# Editing a helical minibinder against a peptidase dimerization domain-containing protein

An aspartate on a target helix, met by lysine and tyrosine side chains of the starting binder, is the most distinctive residue of this site. Other acidic residues lie around it, and to one side runs a loop rich in valine and proline. The target is a peptidase dimerization domain-containing protein from Propionibacteriaceae, and the sequence shown may be one domain of it.

Target sequence: MTREQDPLIGPPSWNVGLIQGGSGTAVVPDSCRISIDRRLAAERGLLKLLLQRPDLFDADWDLVEPADFRHPAYRAVFEAATSVPVVPEGWSQAVSEATSDPIVRQLEVALLVEPVLSAEPDARYAAAYAARVRLLSVTDDIADLKSRLQRTNPTTDRGAYNAMFADLVELEALRKELISAGSGSIEVQ

The binder has 67 residues, arranged as two helices joined by a loop.

Starting design: SEERARRLEEYARRAARKIEKYKRLIAEAAKDLDSLRSKREYKRLLRKYFRYKRYFKIYKEMKKKLQ

The predicted pose of the binder on its target:
Amino acid sequence: MTREQDPLIGPPSWNVGLIQGGSGTAVVPDSCRISIDRRLAAERGLLKLLLQRPDLFDADWDLVEPADFRHPAYRAVFEAATSVPVVPEGWSQAVSEATSDPIVRQLEVALLVEPVLSAEPDARYAAAYAARVRLLSVTDDIADLKSRLQRTNPTTDRGAYNAMFADLVELEALRKELISAGSGSIEVQ
Amino acid sequence: SEERARRLEEYARRAARKIEKYKRLIAEAAKDLDSLRSKREYKRLLRKYFRYKRYFKIYKEMKKKLQ
Repeated sequence: MTREQDPLIGPPSWNVGLIQGGSGTAVVPDSCRISIDRRLAAERGLLKLLLQRPDLFDADWDLVEPADFRHPAYRAVFEAATSVPVVPEGWSQAVSEATSDPIVRQLEVALLVEPVLSAEPDARYAAAYAARVRLLSVTDDIADLKSRLQRTNPTTDRGAYNAMFADLVELEALRKELISAGSGSIEVQ
Repeated sequence: SEERARRLEEYARRAARKIEKYKRLIAEAAKDLDSLRSKREYKRLLRKYFRYKRYFKIYKEMKKKLQ
């Protein structure tokens, strides 16, 4: 199956093994669109939890980086939230004051009032959510790196190829650890 | 107010644990700075370390203002 033009095709998490070569028209699989939708929903869900319950994130802010957010507005919210220390009172105001873009400030307000899916979120729930966002980000990075490796000549560009392959091995190991952590437990084997 | 001071002290302790974590990671990373990747990781660890040092200072100052 060839890909030509499709507004549903994004830069993320294409599984190369799912693309079956054919002579027909390029089609974006529903599983790729669902994968992109799933990542953006996870990003939003993590930010809602972070803004409403920052007390739950003692160990897990460090697991997630701004680059793990695909959506630029979600990334901006995360950057603002992590630029100020969590405090007992007034933290959401401090995050708003650290945010220069009024569109991002409006998003922060919306995230503060949207219901969290868990009725009683705890630290384990927060850790699992952070691991999920990290996992989806790493999965996208793996797909991108595999695509770049396919476009790199291992003979003429041996140094670049070997460096990317080493990166891939490390990312695959990390994904395996995150799958274990994200299955409802924060314990790592 | 006493509850606030206790919560600020807990946040300060969390920041202190992070400072020690990154201090150890920085010391280990400093043993091998031969590649661009290892230098990039070292700088990332430094940013985390100084972030939590700043948080710790802020929490202690906020606690002093409550007294």

All structures and outcomes here are computed rather than measured, so every effect on binding is a prediction. Each step edits the running best, initially the starting design. Residues belong to the binder unless marked as the target's.

## Step 1: L36E

L36E leaves the score about level, and the starting design stays. This position on helix 2 has no steady target contact as either leucine or glutamate, which probably explains why the added charge is tolerated.

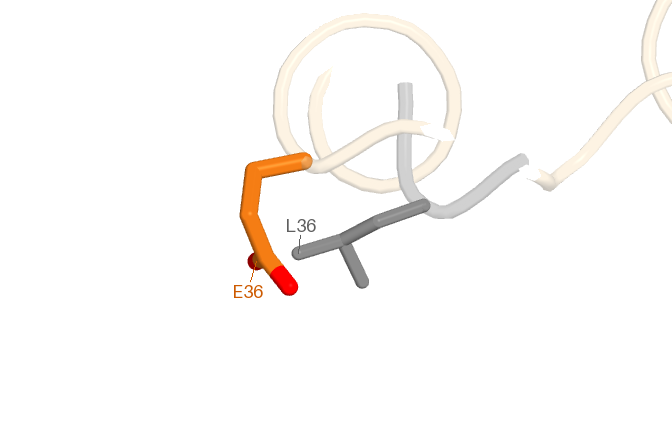
L36E, with no target residue near enough to draw; close-ups show the old side chain in gray, the new in orange and target residues in blue. Here and below, any dashes link polar atoms that lie close in one sampled model; the text counts only contacts that most of the models share.

## Step 2: K18Q

K18Q gives a poorer predicted binder and is dropped. On helix 1, K18 lies against target D62 and forms a salt bridge with it, whereas glutamine only grazes target D58. Y52 also loses its hydrogen bond to target D62, suggesting that the charge pair helps organize neighboring contacts.

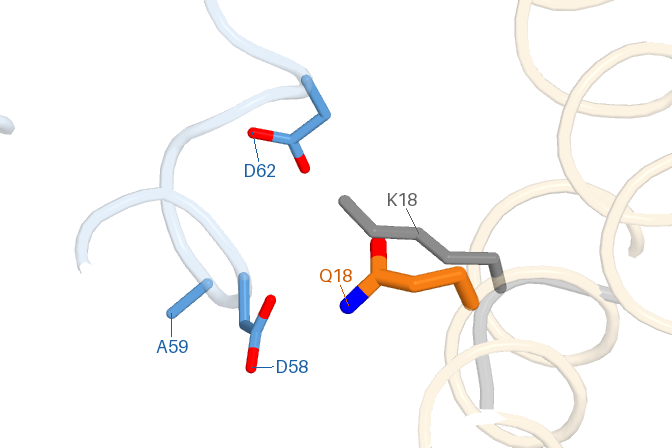
K18Q with target D58, A59 and D62.

## Step 3: R7L, R14K and R54E

Together, R7L, R14K and R54E make little difference to the score and are not kept. On helix 1, leucine rests on target P88 as R7 does, and K14 preserves the salt bridge to target D58. On helix 2, R54E gives up only a glancing contact with target S83.

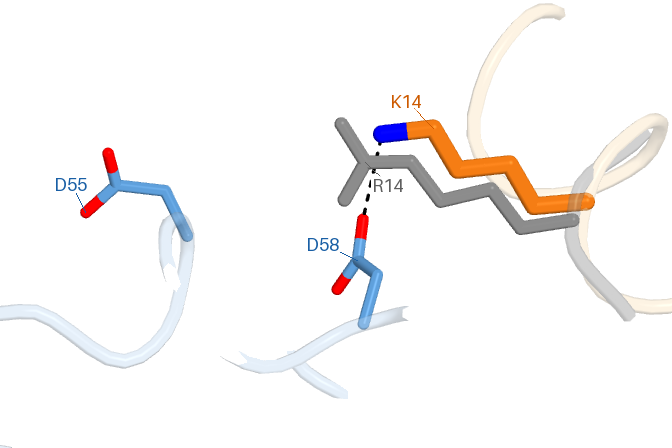
R14K beside target D55 and D58.

## Step 4: R14Q, R37L and Y59R

The design carrying R14Q, R37L and Y59R is far inferior by the score and is discarded. In the running best, R14 pairs with target D58, and R37, early in helix 2, with target D167 and E170. Farther along, Y59 covers target P85 and V86 and hydrogen-bonds to the latter's backbone. The variant cannot be placed reliably, and no single edit can be blamed.

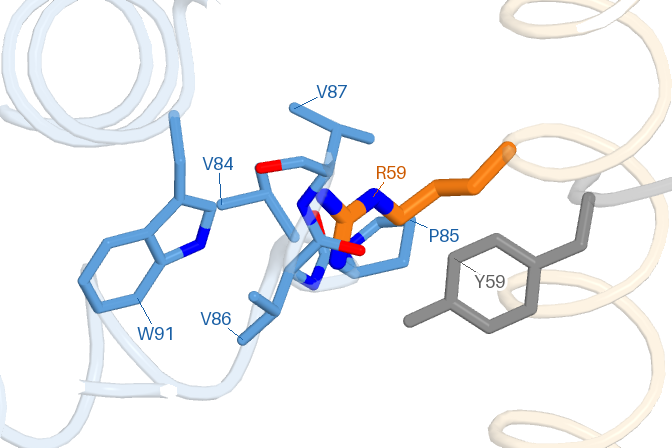
Y59R, laid onto the earlier design's pose, with target V84, P85, V86 and V87.

## Step 5: Y11N, R14H and Y55T

With Y11N, R14H and Y55T, the design becomes a much poorer predicted binder and is set aside. Y11 on helix 1 lies over target V86 and P88, while Y55 on helix 2 meets target V84, P85 and the T82 backbone. Smaller polar side chains may cover this nonpolar loop badly, but R14 changes too, and no dependable complex emerges to test the idea.

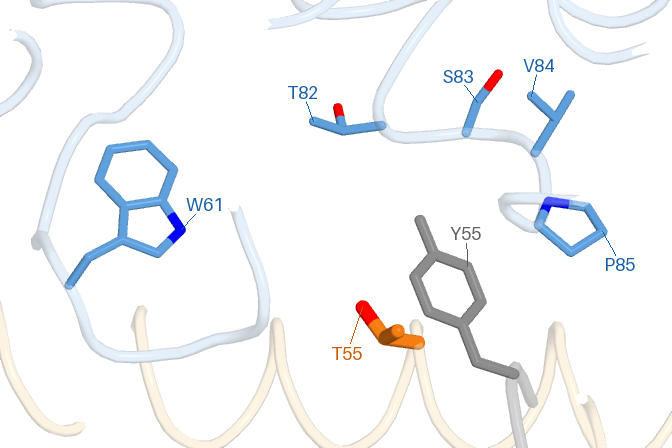
Y55T with target W61, T82, V84 and P85.

## Step 6: K48L

K48L alone is far inferior by the score, so lysine stays. From the middle of helix 2, K48 forms a salt bridge with target E65. The variant's position on the target is uncertain, but leucine offers neither charge nor a side-chain hydrogen bond, and it plausibly suits this acidic patch poorly.

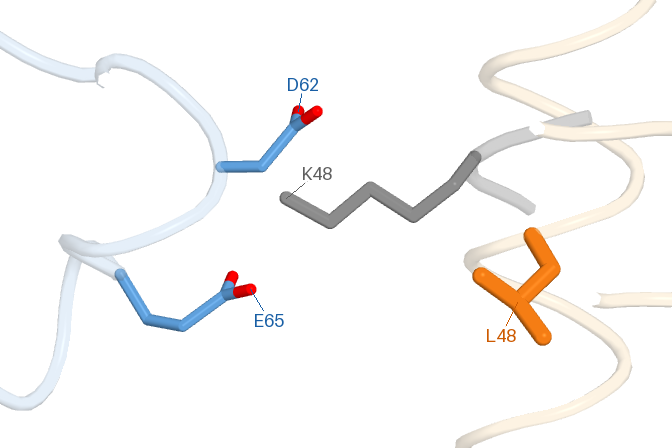
K48L, laid onto the earlier design's pose, with target D62 and E65.

## Step 7: R7H, Y52F and Y59A

R7H, Y52F and Y59A yield a poorer predicted binder, which is not retained. R7 originally touches target P88. On helix 2, Y52F removes the hydroxyl that bonds to target D62, and Y59A removes the ring lying on target P85 and V86. Either loss could matter, but the variant has no trustworthy placement to inspect.

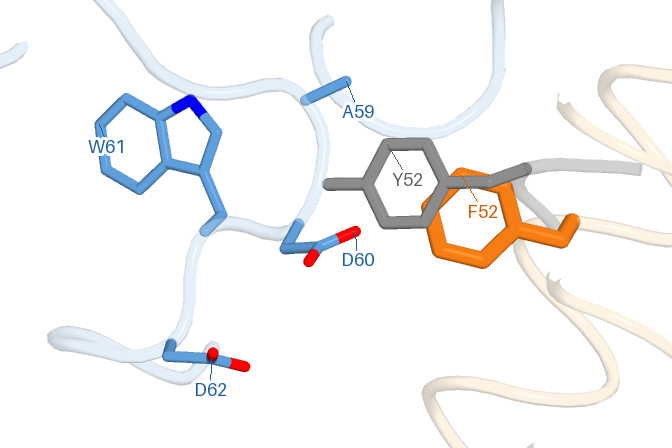
Y52F near target A59, D60, W61 and D62.

## Step 8: R7Q, S35T and E41R

The combination of R7Q, S35T and E41R is superior by the score and becomes the running best. Q7 keeps the contact with target P88. Neither position 35 in the loop nor position 41 on helix 2 steadily touches the target before or after, so the contacts do not explain the gain.

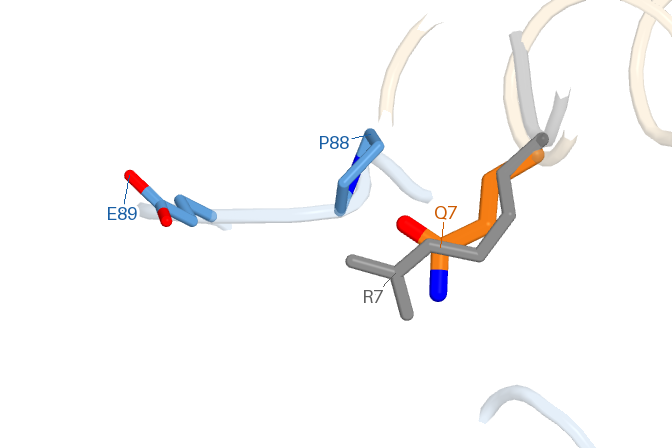
R7Q beside target P88 and E89.

## Step 9: R4Q, Y11P and M62Q

R4Q, Y11P and M62Q leave the score roughly unchanged and are not adopted. On helix 1, position 4 trades a salt bridge to target E89 for a hydrogen bond, and P11 abandons the tyrosine's packing on target V86, V87 and P88. Late in helix 2, Q62 loosens the contact with target V87.

Since proline also tends to disrupt helices, this tolerance is surprising. New contacts, R47 with target E65 and Y55 with target T82, may compensate.

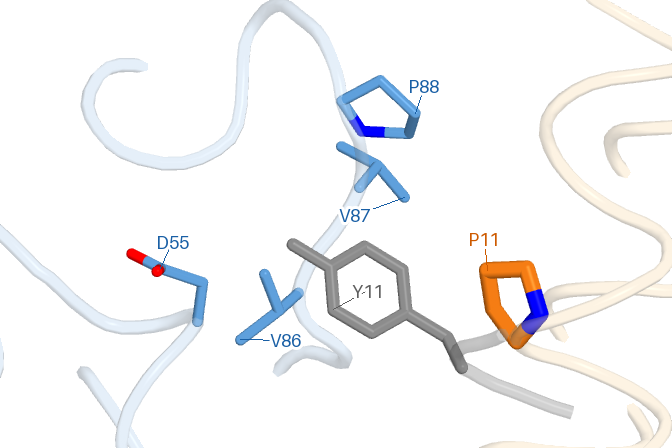
Y11P with target V86, V87 and P88.

## Step 10: Y55M

Y55M is inferior by the score, and tyrosine remains. Methionine still reaches target P85 but loses the packing against target V84 and the hydrogen bond to the target T82 backbone. R51 picks up a bond to that backbone, apparently without making up the loss. The position seems to favor a ring and a hydroxyl together.

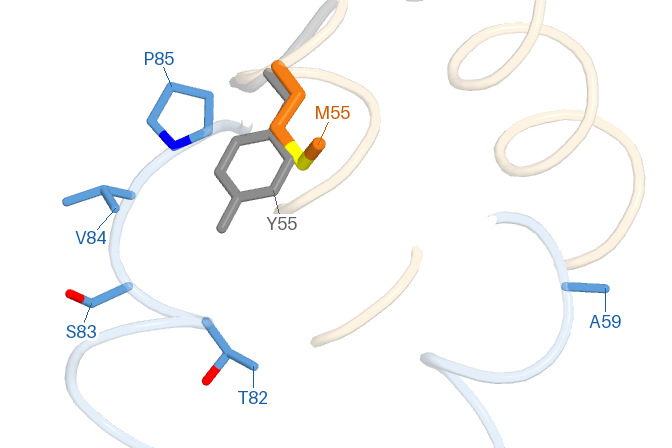
Y55M with target T82, S83, V84 and P85.

## Step 11: R14F, K21R and Y22H

R14F, K21R and Y22H produce a poorer predicted binder and are dropped. All lie on helix 1. Positions 14 and 21 lose only marginal contacts, but H22 gives up the tyrosine's hydrogen bond and packing with target D62. The K18 salt bridge to that aspartate is among the contacts lost elsewhere. Weaker engagement of target D62 is a plausible cause, though no edit is isolated.

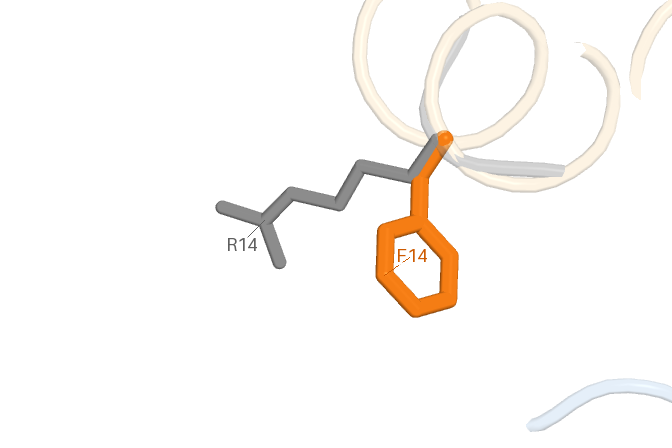
R14F, with the old binder laid onto the new pose and no target residue near enough to draw.

## Step 12: K48L

K48L, now made in the step 8 design, again gives a much poorer predicted binder and is rejected. Leucine cannot replace the salt bridge to target E65, and the complex cannot be modeled with confidence. The repeat strengthens the case for a polar, positively charged side chain here.

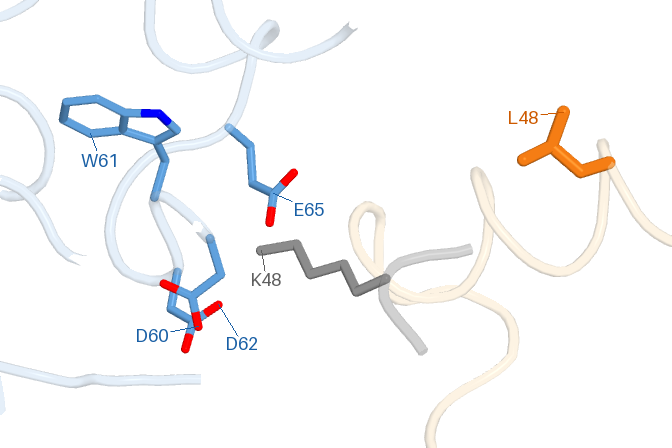
K48L, laid onto the earlier design's pose, with target W61, D62 and E65.

## Step 13: Q7F, R37H and Y52N

After Q7F, R37H and Y52N, the score is about the same and the running best stands. The binder shifts, with F7 spreading over target V86, V87 and P88 as Y11 leaves the last two. H37 exchanges the arginine's salt bridges for a backbone hydrogen bond to target D167 and packing on target E170 and Q189. Y52N sacrifices only faint contacts in this background. Gains and losses may cancel.

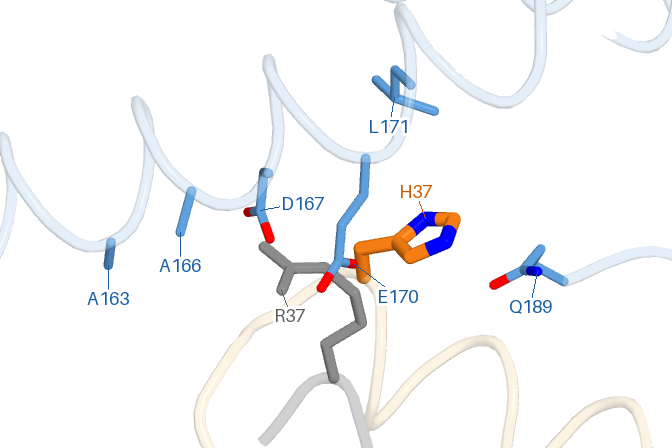
R37H with target D167, E170, L171 and Q189.

## Step 14: R37L

R37L by itself is far superior by the score and becomes the running best. The salt bridges to target D167 and E170 disappear. Leucine instead nestles against both residues and target L171, while its backbone hydrogen-bonds to target D167. T35, carried from step 8, now packs against target A163 and D167 and bonds to the latter.

A compact nonpolar side chain probably lets the start of helix 2 sit snugly on this target helix. The same edit appears in step 4, which suggests that the loss there comes from its companions or the different background.

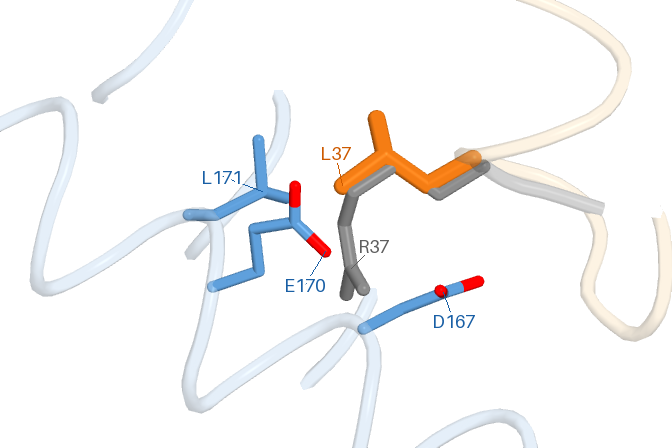
R37L, with the old binder laid onto the new pose, beside target D167, E170 and L171.

## Step 15: Q7F, Y11K and R40H

Q7F, Y11K and R40H make a much poorer predicted binder, which is discarded. Before the edits, Q7 and Y11 rest on the target's nonpolar loop, and R40 on helix 2 pairs with target D141. No reliable complex results. Since Q7F and Y11P are tolerated in earlier combinations, suspicion falls on a charge beside the loop or the loss of R40, but the cause remains unresolved.

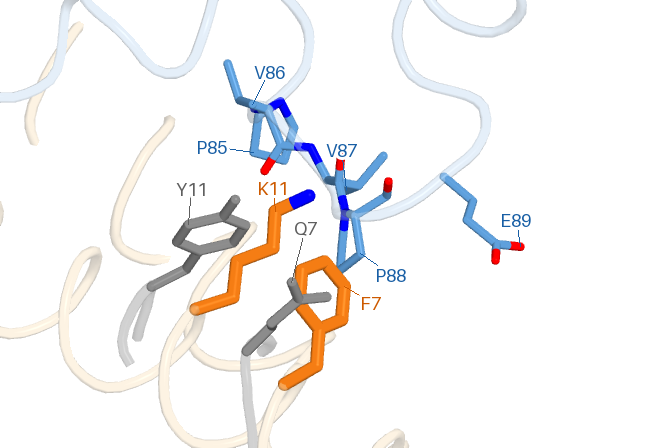
Y11K and Q7F, laid onto the earlier design's pose, with target P85 through E89.

## Step 16: R41Q, K48H and Y52I

The variant with R41Q, K48H and Y52I is inferior by the score and is not kept. Q41 loses the salt bridge that R41 now makes with target E170. H48 touches target L63 and hydrogen-bonds to target E65, but it leaves target D62, as do I52, K18 and Y22. As in steps 2 and 11, withdrawal from that aspartate may account for the decline.

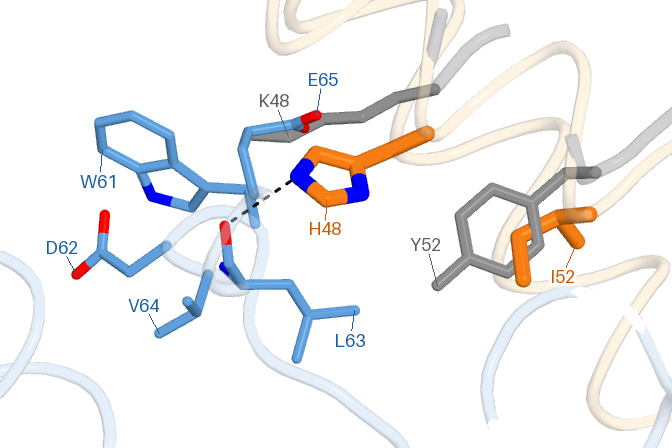
K48H and Y52I with target W61 through E65.

## The final design

The overall best is the step 14 design, which carries R7Q, S35T, R37L and E41R. It is a far better predicted binder than the start, and its interface is modeled with confidence.

Final design: SEERARQLEEYARRAARKIEKYKRLIAEAAKDLDTLLSKRRYKRLLRKYFRYKRYFKIYKEMKKKLQ

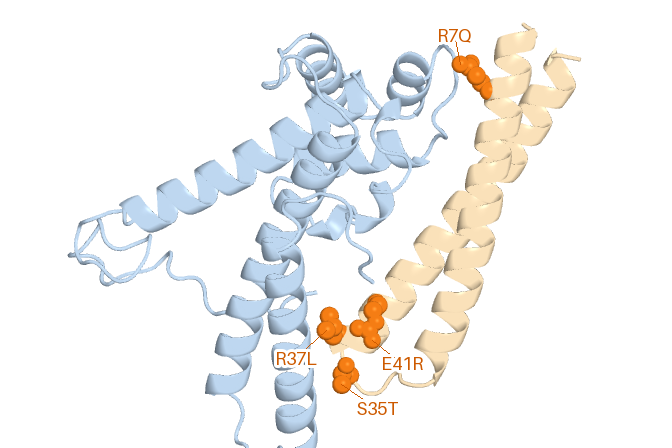
The final complex, with the target in pale blue, the binder in pale orange and side chains that differ from the start as orange spheres.

## What this target wants from a binder

Around target D62 and E65, the predictions favor positive charges and hydrogen-bond donors. Single edits support K18 and especially K48. Y22 and Y52 add hydroxyls, although Y52 is dispensable in one combination, and arginines along helix 2 pair with target E65, D68, D141 and E170.

Along the target stretch from T82 to P88, they favor tyrosines that cover nonpolar side chains while bonding to the backbone. Y55 has the clearest support, Y59 is tested only in combinations, and position 7 accepts varied side chains.

At the target helix bearing D167, E170 and L171, they favor leucine over arginine at position 37, with T35 alongside, so close packing can outweigh salt bridges even beside acidic residues. The changes to avoid are leucine at 48, glutamine at 18, methionine at 55 and combinations that pull the binder away from target D62.